# Nanobody edits at the surface of a Bacteroidales nicotinamidase

Target nicotinamidase: MRRMLLIVDPQYDFITGSLAVAGAEEAMNSLANYITESDGKYEVKVLTADSHPANHMSFVENGGLWNAHCIEGTPGAAIWQPVMRALISTQGDTILLKKGTDTATEEYSIFKNSDAAVRIKEIIRRHGIDIIDLCGIAGDVCVLDTLNDGRRLFGDGMFNVLADYSPSIDGGAPLQSAINSLQEKGR

Starting nanobody (VHH): QVQLVESGGGLVQAGGSLRLSCAASESLLILDSVGWFRQAPGPEREFVATIRISIGLTYYRNSVKGRFTISRDNAKNTVYLQMNNMKPEDTAVYYCAASNRGPTIDEERYDYWGQGTQVTVSS

Predicted structure:
Amino acid sequence: MRRMLLIVDPQYDFITGSLAVAGAEEAMNSLANYITESDGKYEVKVLTADSHPANHMSFVENGGLWNAHCIEGTPGAAIWQPVMRALISTQGDTILLKKGTDTATEEYSIFKNSDAAVRIKEIIRRHGIDIIDLCGIAGDVCVLDTLNDGRRLFGDGMFNVLADYSPSIDGGAPLQSAINSLQEKGR
Amino acid sequence: QVQLVESGGGLVQAGGSLRLSCAASESLLILDSVGWFRQAPGPEREFVATIRISIGLTYYRNSVKGRFTISRDNAKNTVYLQMNNMKPEDTAVYYCAASNRGPTIDEERYDYWGQGTQVTVSS
């Protein structure tokens, strides 16, 4: 079985910065350990990252819901170093895909970015991917949105959620419900 | 291309409740967000609430927080606004709006609009 690891937004602003998610630091440190311990499990490891212009629509100053975060070129937008080190030190290609780069559009799901969606479809085809292990920040926001889009695009059988590495902003019940839905339809 | 039709408006006494419906002509799942706006007598339309369809994330104008609840029923292609403990200042024409750009309080970022439904709260 050929696997992709898909890690959503493991970035400083969501861990220790302007939009820190409760439990995210412990979860991302545990994810880094998991990546190292799982060396050789993944054909390819994909990261997504918010990379916003300074005046992005998602910021409260511009009518959005969120404090300013993950502004391109700032420390807050950087990938959490333990996770990045674990990815660099383990087998399988590491690929970073950016989202949220258009000032006028919010992209919680990487699949809302048309260029990234095409890139992921090609990665799946090229590596013969059967299963995508999905995790990251936040479980009940960007991870959930990514799962919902991914199921629509590739079917329920493609996705497995690593819930232990998917900290949520509001308890994670919507993510758990989606995980349960995958198990009910089988594997 | 998406048509939105509001219903459920009417007259209610202060302290009462009313539920508005916003029926979409196509699946809600092709939309990013649906919001409610209102316009009292006067020129300004104001944000009330928004929901991100795919994940159910909600956000409210402060003055309605705790009294109003936005929700969706994807099977019926309908978004609801449950309005409890209503006040005379809630009197307005209520509009449903949809965006493919993300949840926002900025009415200019909503691409599709209903025709509105009148809500009147009597003292």

The site combined the target's M57–W66 loop segment, the loop bearing E106 and Y108, and a helical surface including L144, D145 and N148. Numbering is sequential along each chain, without an antibody scheme, and residues belong to the nanobody unless assigned to the target. All structures and outcomes were computed from models of the interface, not measured. Each variant was built from, and compared with, the best design so far.

## The CDR loops across the site

The first variant combined L29I, G102T and I105L. L29 in CDR1 had grazed target R152. In CDR3, G102 had grazed target M57 and E106, while I105 lay against target G63 with a backbone hydrogen bond. The edits were predicted to weaken binding greatly. No reliable pose emerged, so none could be singled out, and the starting design was kept.

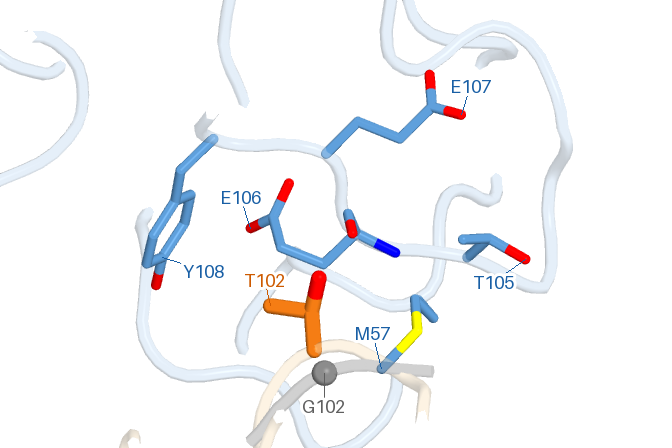
G102T near target M57, E106 and Y108, with the variant laid onto the earlier pose (old side chain gray, new orange, target residues blue). Dashes in these pictures mark polar contacts in a single prediction; a bond that most other predictions lack is treated as absent in the text.

I30T, R52L and R109K followed. I30 had no stable contact. R52 in CDR2 had rested on target Y108 and formed a salt bridge with target D145, close to the like charge of target K112. R109 in CDR3 had rested on target M57. Binding was expected to decrease. T30 remained uninvolved, L52 retained only the Y108 contact, and K109 merely brushed target M57 and A104. Either loss could have contributed.

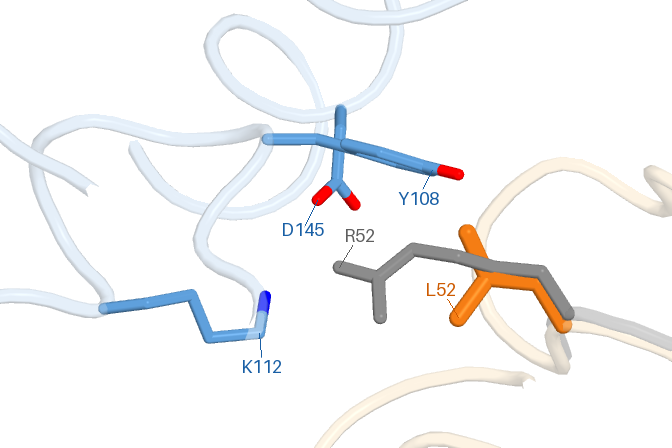
R52L with target Y108, K112 and D145.

Y59R replaced a CDR2 tyrosine that had lain against target L65. With it applied, predicted binding was reduced. R59 still touched L65 and hydrogen-bonded to the backbone of target G64, and L57 also reached L65. These gains did not explain the decline, although an aromatic ring may cover an exposed leucine better than a flexible, charged chain.

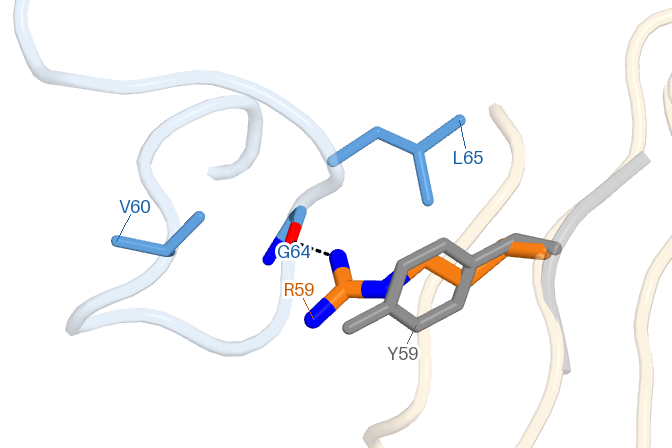
Y59R with target V60, G64 and L65.

R52W, R101Y and T104H were combined. R52 had engaged target Y108 and D145, and R101 had paired backbones with target E106. T104 had touched target M57 and hydrogen-bonded to the backbone of target G63. The predicted result was a far worse binder, with no dependable placement. The added rings may have crowded the interface, but their effects were not separable.

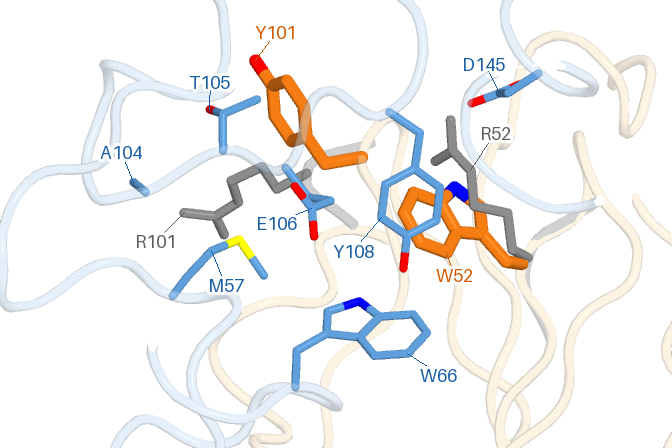
R52W and R101Y near target E106, Y108 and D145, with the variant laid onto the earlier pose.

## Contacts around target M57, L65 and W66

G102F placed a large ring where glycine had lightly touched target M57 and E106. Once it was introduced, the modelled interaction weakened sharply and the pose became uncertain. This suggested that CDR3 had little room here, or relied on a backbone conformation that glycine adopts easily.

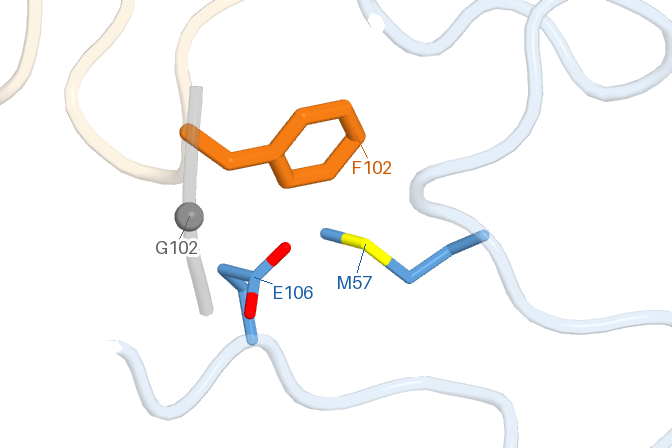
G102F with target M57 and E106.

L57H altered the CDR2 leucine that had nestled against target W66 and Y108. Predicted binding went down. H57 kept W66 but lost Y108, and R52 moved away from target K112 and lost its salt bridge to target D145. The polar ring probably fitted this aromatic patch less well than leucine.

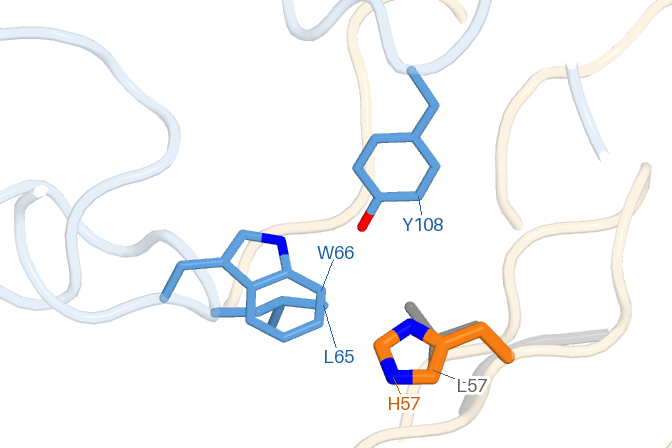
L57H with target L65, W66 and Y108.

Y59P exchanged the ring lying on target L65 for proline. It was predicted to weaken binding substantially. P59 still touched L65, so the contacts offered no explanation. Proline lacks an amide hydrogen and may have disturbed the strand supporting CDR2.

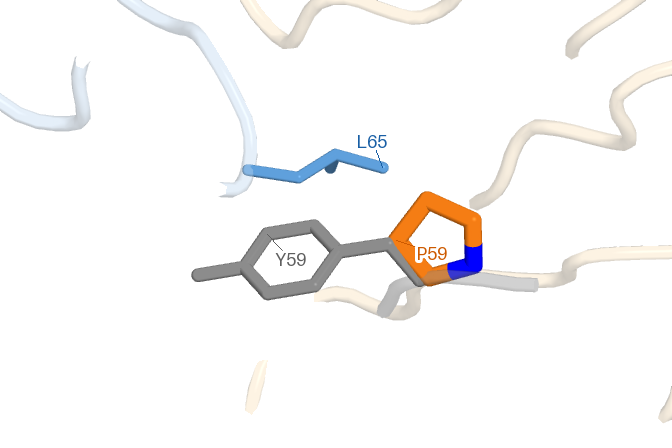
Y59P with target L65.

The next variant carried D32E, D106P and R109T. D32 in CDR1 and D106 in CDR3 had skimmed target E106 and G63, respectively, and R109 had rested on target M57. Binding was expected to decrease steeply, and no trustworthy pose was obtained. A stiffer CDR3 or a shorter reach toward M57 were possible causes.

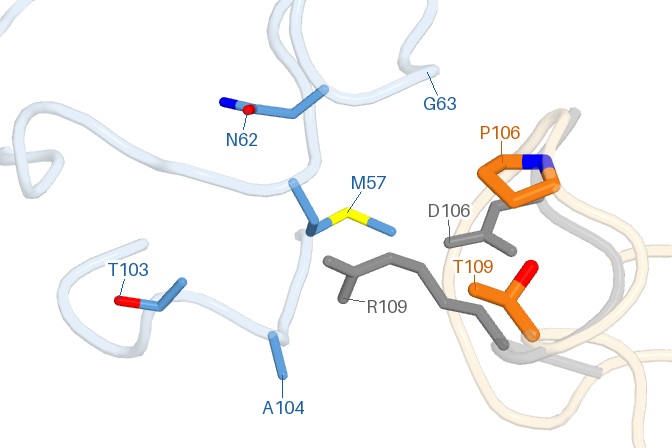
R109T and D106P with target M57, N62, G63 and A104.

L57I, I105E and R109P changed the residues that had met target W66 and Y108, target G63, and target M57, respectively. Modelled binding was reduced, and the nanobody sat differently. I57 touched target L65, W66, Y108 and V141, but E105 only brushed target R152 and P109 had no lasting contact. Broader CDR2 packing apparently did not compensate for these CDR3 losses.

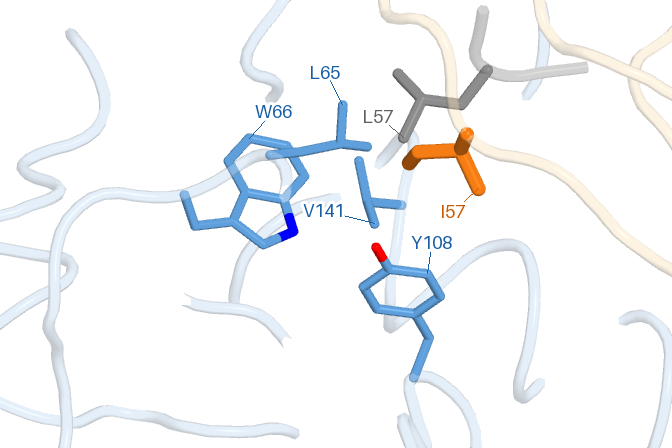
L57I with target L65, W66, Y108 and V141.

L29P, G102S and D106P affected residues with only glancing contacts: L29 with target R152, G102 with target M57 and E106, and D106 with target G63. The prediction was a worse binder. P29 lost its contact, while S102 settled against target E106 and P106 against target G63. However, R101 lost its backbone bond to target E106, suggesting that the closer packing came at a cost to loop geometry.

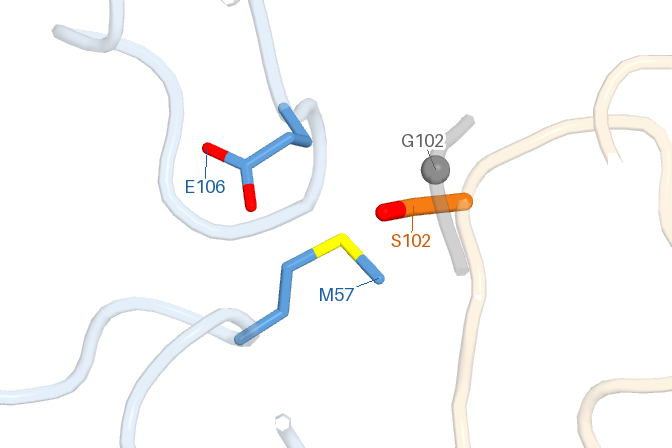
G102S with target M57 and E106.

## The target's helical surface and V60–L65 loop

S54T, I55L and Y59E were all in CDR2. S54 had hydrogen-bonded to target D145 and, through a backbone bond, to target N148. I55 had fitted among target Y108, V141, L144 and D145, and Y59 had covered target L65. The predicted interaction weakened markedly, leaving no credible pose. The conservative edits may have spoiled a close fit, but placing a charge beside L65 was equally plausible as the cause.

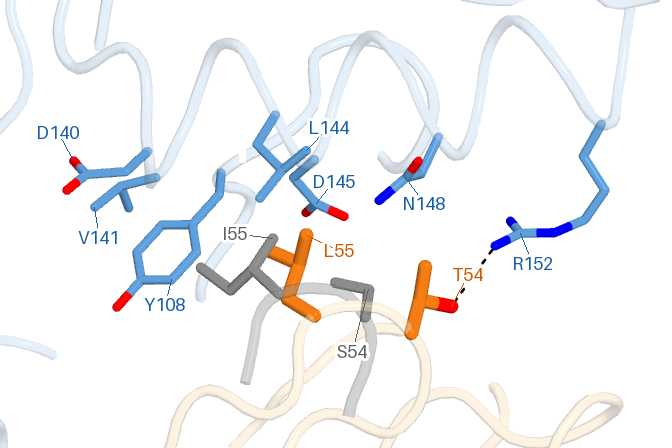
I55L and S54T with target Y108, V141, L144, D145 and N148.

P103R replaced the CDR3 proline that had leaned on target L65. Predicted binding went down sharply, and the nanobody could not be placed reliably. A long, charged side chain was probably difficult to accommodate against this hydrophobic surface.

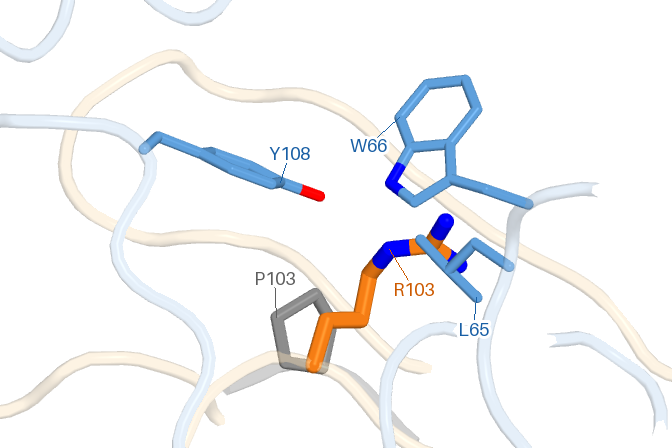
P103R near target L65, W66 and Y108, with the variant laid onto the earlier pose.

R101Y, P103A and I105R were all in CDR3. R101 and I105 had made backbone bonds to target E106 and G63, respectively, and P103 had touched target L65. The edits were predicted to strengthen binding, and this variant became the best design so far. Y101 kept the backbone bond, A103 only grazed target L65 and E106, and R52 gained a salt bridge to target E106. R105 preserved the G63 contacts and added hydrogen bonds to the backbone of target V60, G63 and G64. Arginine's hydrogen-bond donors suit exposed loop carbonyls, making it a likely contributor.

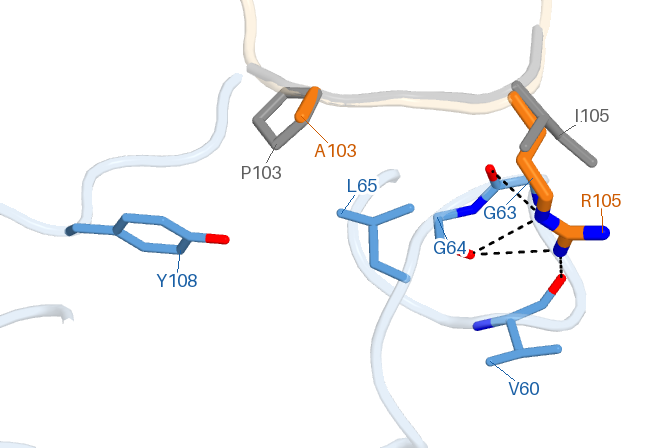
I105R and P103A with target V60, G63, G64, L65 and Y108.

R105V then changed only the arginine that had reached the backbone of target V60, G63 and G64. Binding was expected to decrease relative to the best design so far. V105 retained the packing and backbone pairing with G63, and A103 moved onto target L65, but the side-chain hydrogen bonds disappeared. This supported a direct contribution from R105, which was retained.

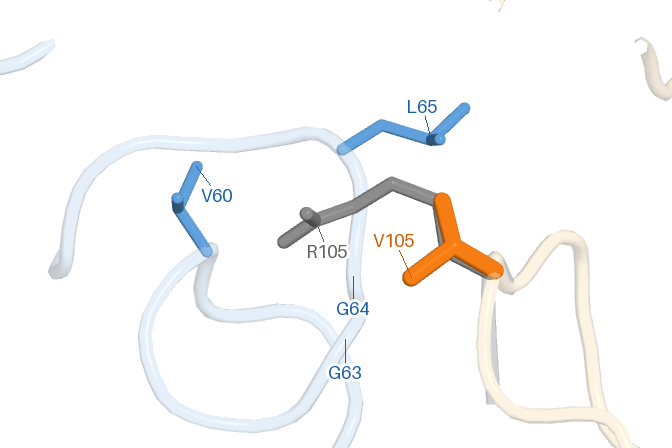
R105V with target V60, G63, G64 and L65.

## The surface around target Y108

R52Y, Y101R and D106L came next. R52 had touched target Y108 and formed salt bridges with target E106 and D145. Y101 had paired backbones with target E106, and D106 had skimmed target N62 and G63. Predicted binding was enhanced, and all three edits were carried forward. Y52 kept only Y108, L106 lay against target G63, and A103 closed on target L65. The restored R101 merely brushed target M57, T104 left M57, and R105 lost its side-chain bond to G63. Added nonpolar packing may have outweighed these losses. No edit could be credited alone, but the salt bridges were evidently dispensable in this combination.

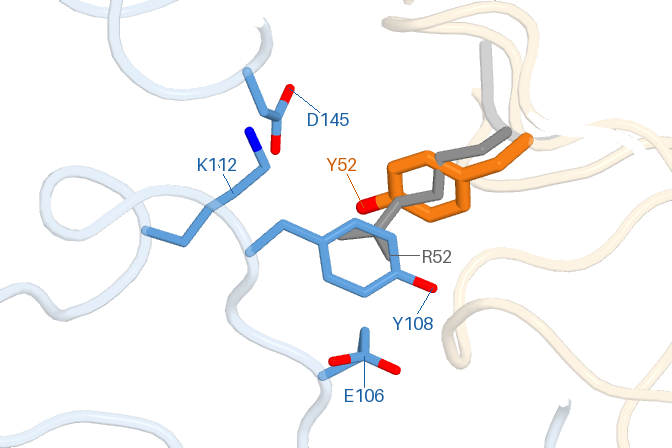
R52Y with target E106, Y108, K112 and D145.

L57N put a small amide in place of the leucine against target W66 and Y108. The predicted result was a worse binder, with a shifted pose. N57 touched target L65 and Y108 and hydrogen-bonded to the latter, but left W66. D32 gained a salt bridge to target K112, and Y52 reached target E106. Meanwhile, Y59 and A103 left L65, and S54 lost its backbone bond to target N148. As with histidine, a polar residue seemed a poor substitute for leucine, which was kept.

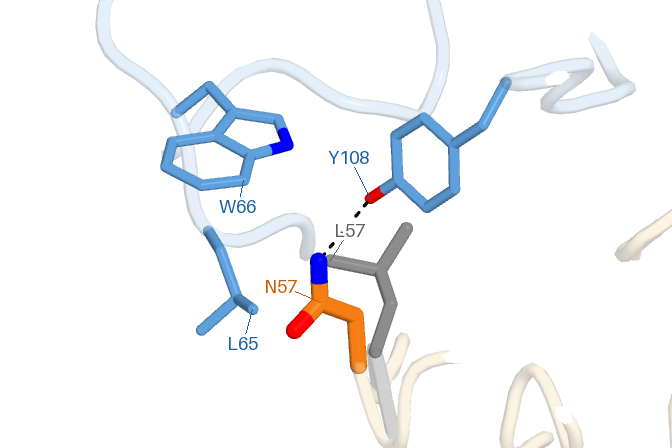
L57N with target L65, W66 and Y108, with the old binder laid onto the new pose.

Y52N removed the ring that had rested on target Y108. Once it was introduced, the modelled interaction strengthened, and the edit was kept. N52 scarcely reached Y108, but S54 gained a hydrogen bond to target N148, R101 recovered its backbone bond to target E106, and R105 regained its side-chain bond to target G63. The smaller polar residue may have let both loops seat more closely.

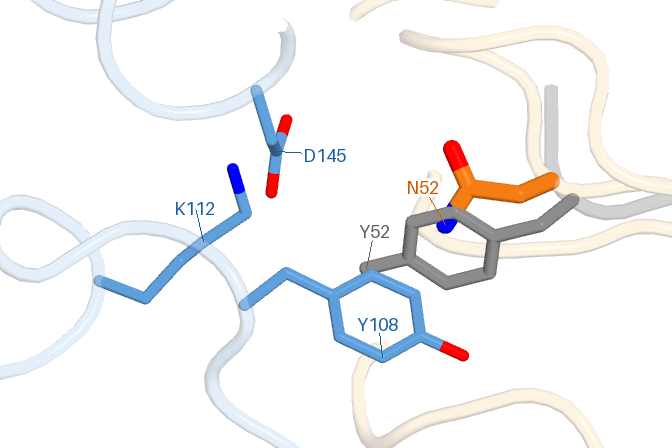
Y52N with target Y108, K112 and D145.

## The interface as a whole

This last variant was the best overall, differing from the start by R52N, P103A, I105R and D106L. Its interface was modelled with confidence, and its predicted binding was far better than that of the starting design.

Final nanobody: QVQLVESGGGLVQAGGSLRLSCAASESLLILDSVGWFRQAPGPEREFVATINISIGLTYYRNSVKGRFTISRDNAKNTVYLQMNNMKPEDTAVYYCAASNRGATRLEERYDYWGQGTQVTVSS

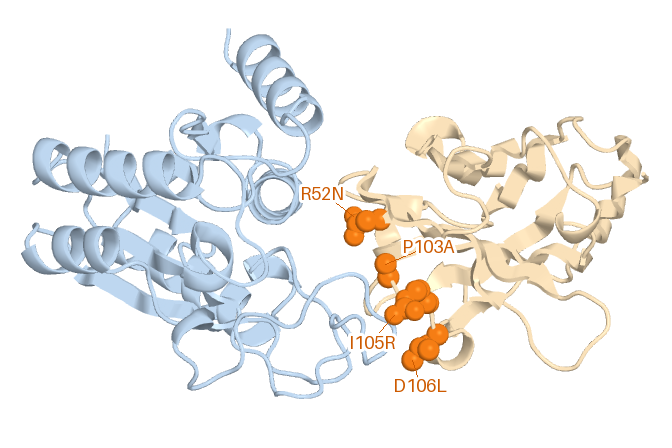
The final complex, with the target pale blue, the nanobody pale orange and side chains that differ from the start as orange spheres.

In CDR2, the predictions favored hydrophobic contacts: L57 against target W66 and Y108, and Y59 against target L65, which T50 also touched. S54 bonded to target D145 and N148, and I55 filled the patch around target V141 and L144, although neither was edited alone. At position 52, compact asparagine was preferred to tyrosine, and no salt bridge was required.

In CDR3, the predictions favored arginine at 105, donating hydrogen bonds to the backbone of target V60, G63 and G64. Around it, T104 bonded to target G63, L106 covered G63, R101 paired backbones with target E106, and R109 rested on target M57. Glycine at 102 and a small nonpolar residue at 103 suited the loop. The changes to avoid, on these predictions, were bulky side chains at 102 or 103, polar residues at 57, and arginine or proline at 59, even where they brought a new hydrogen bond.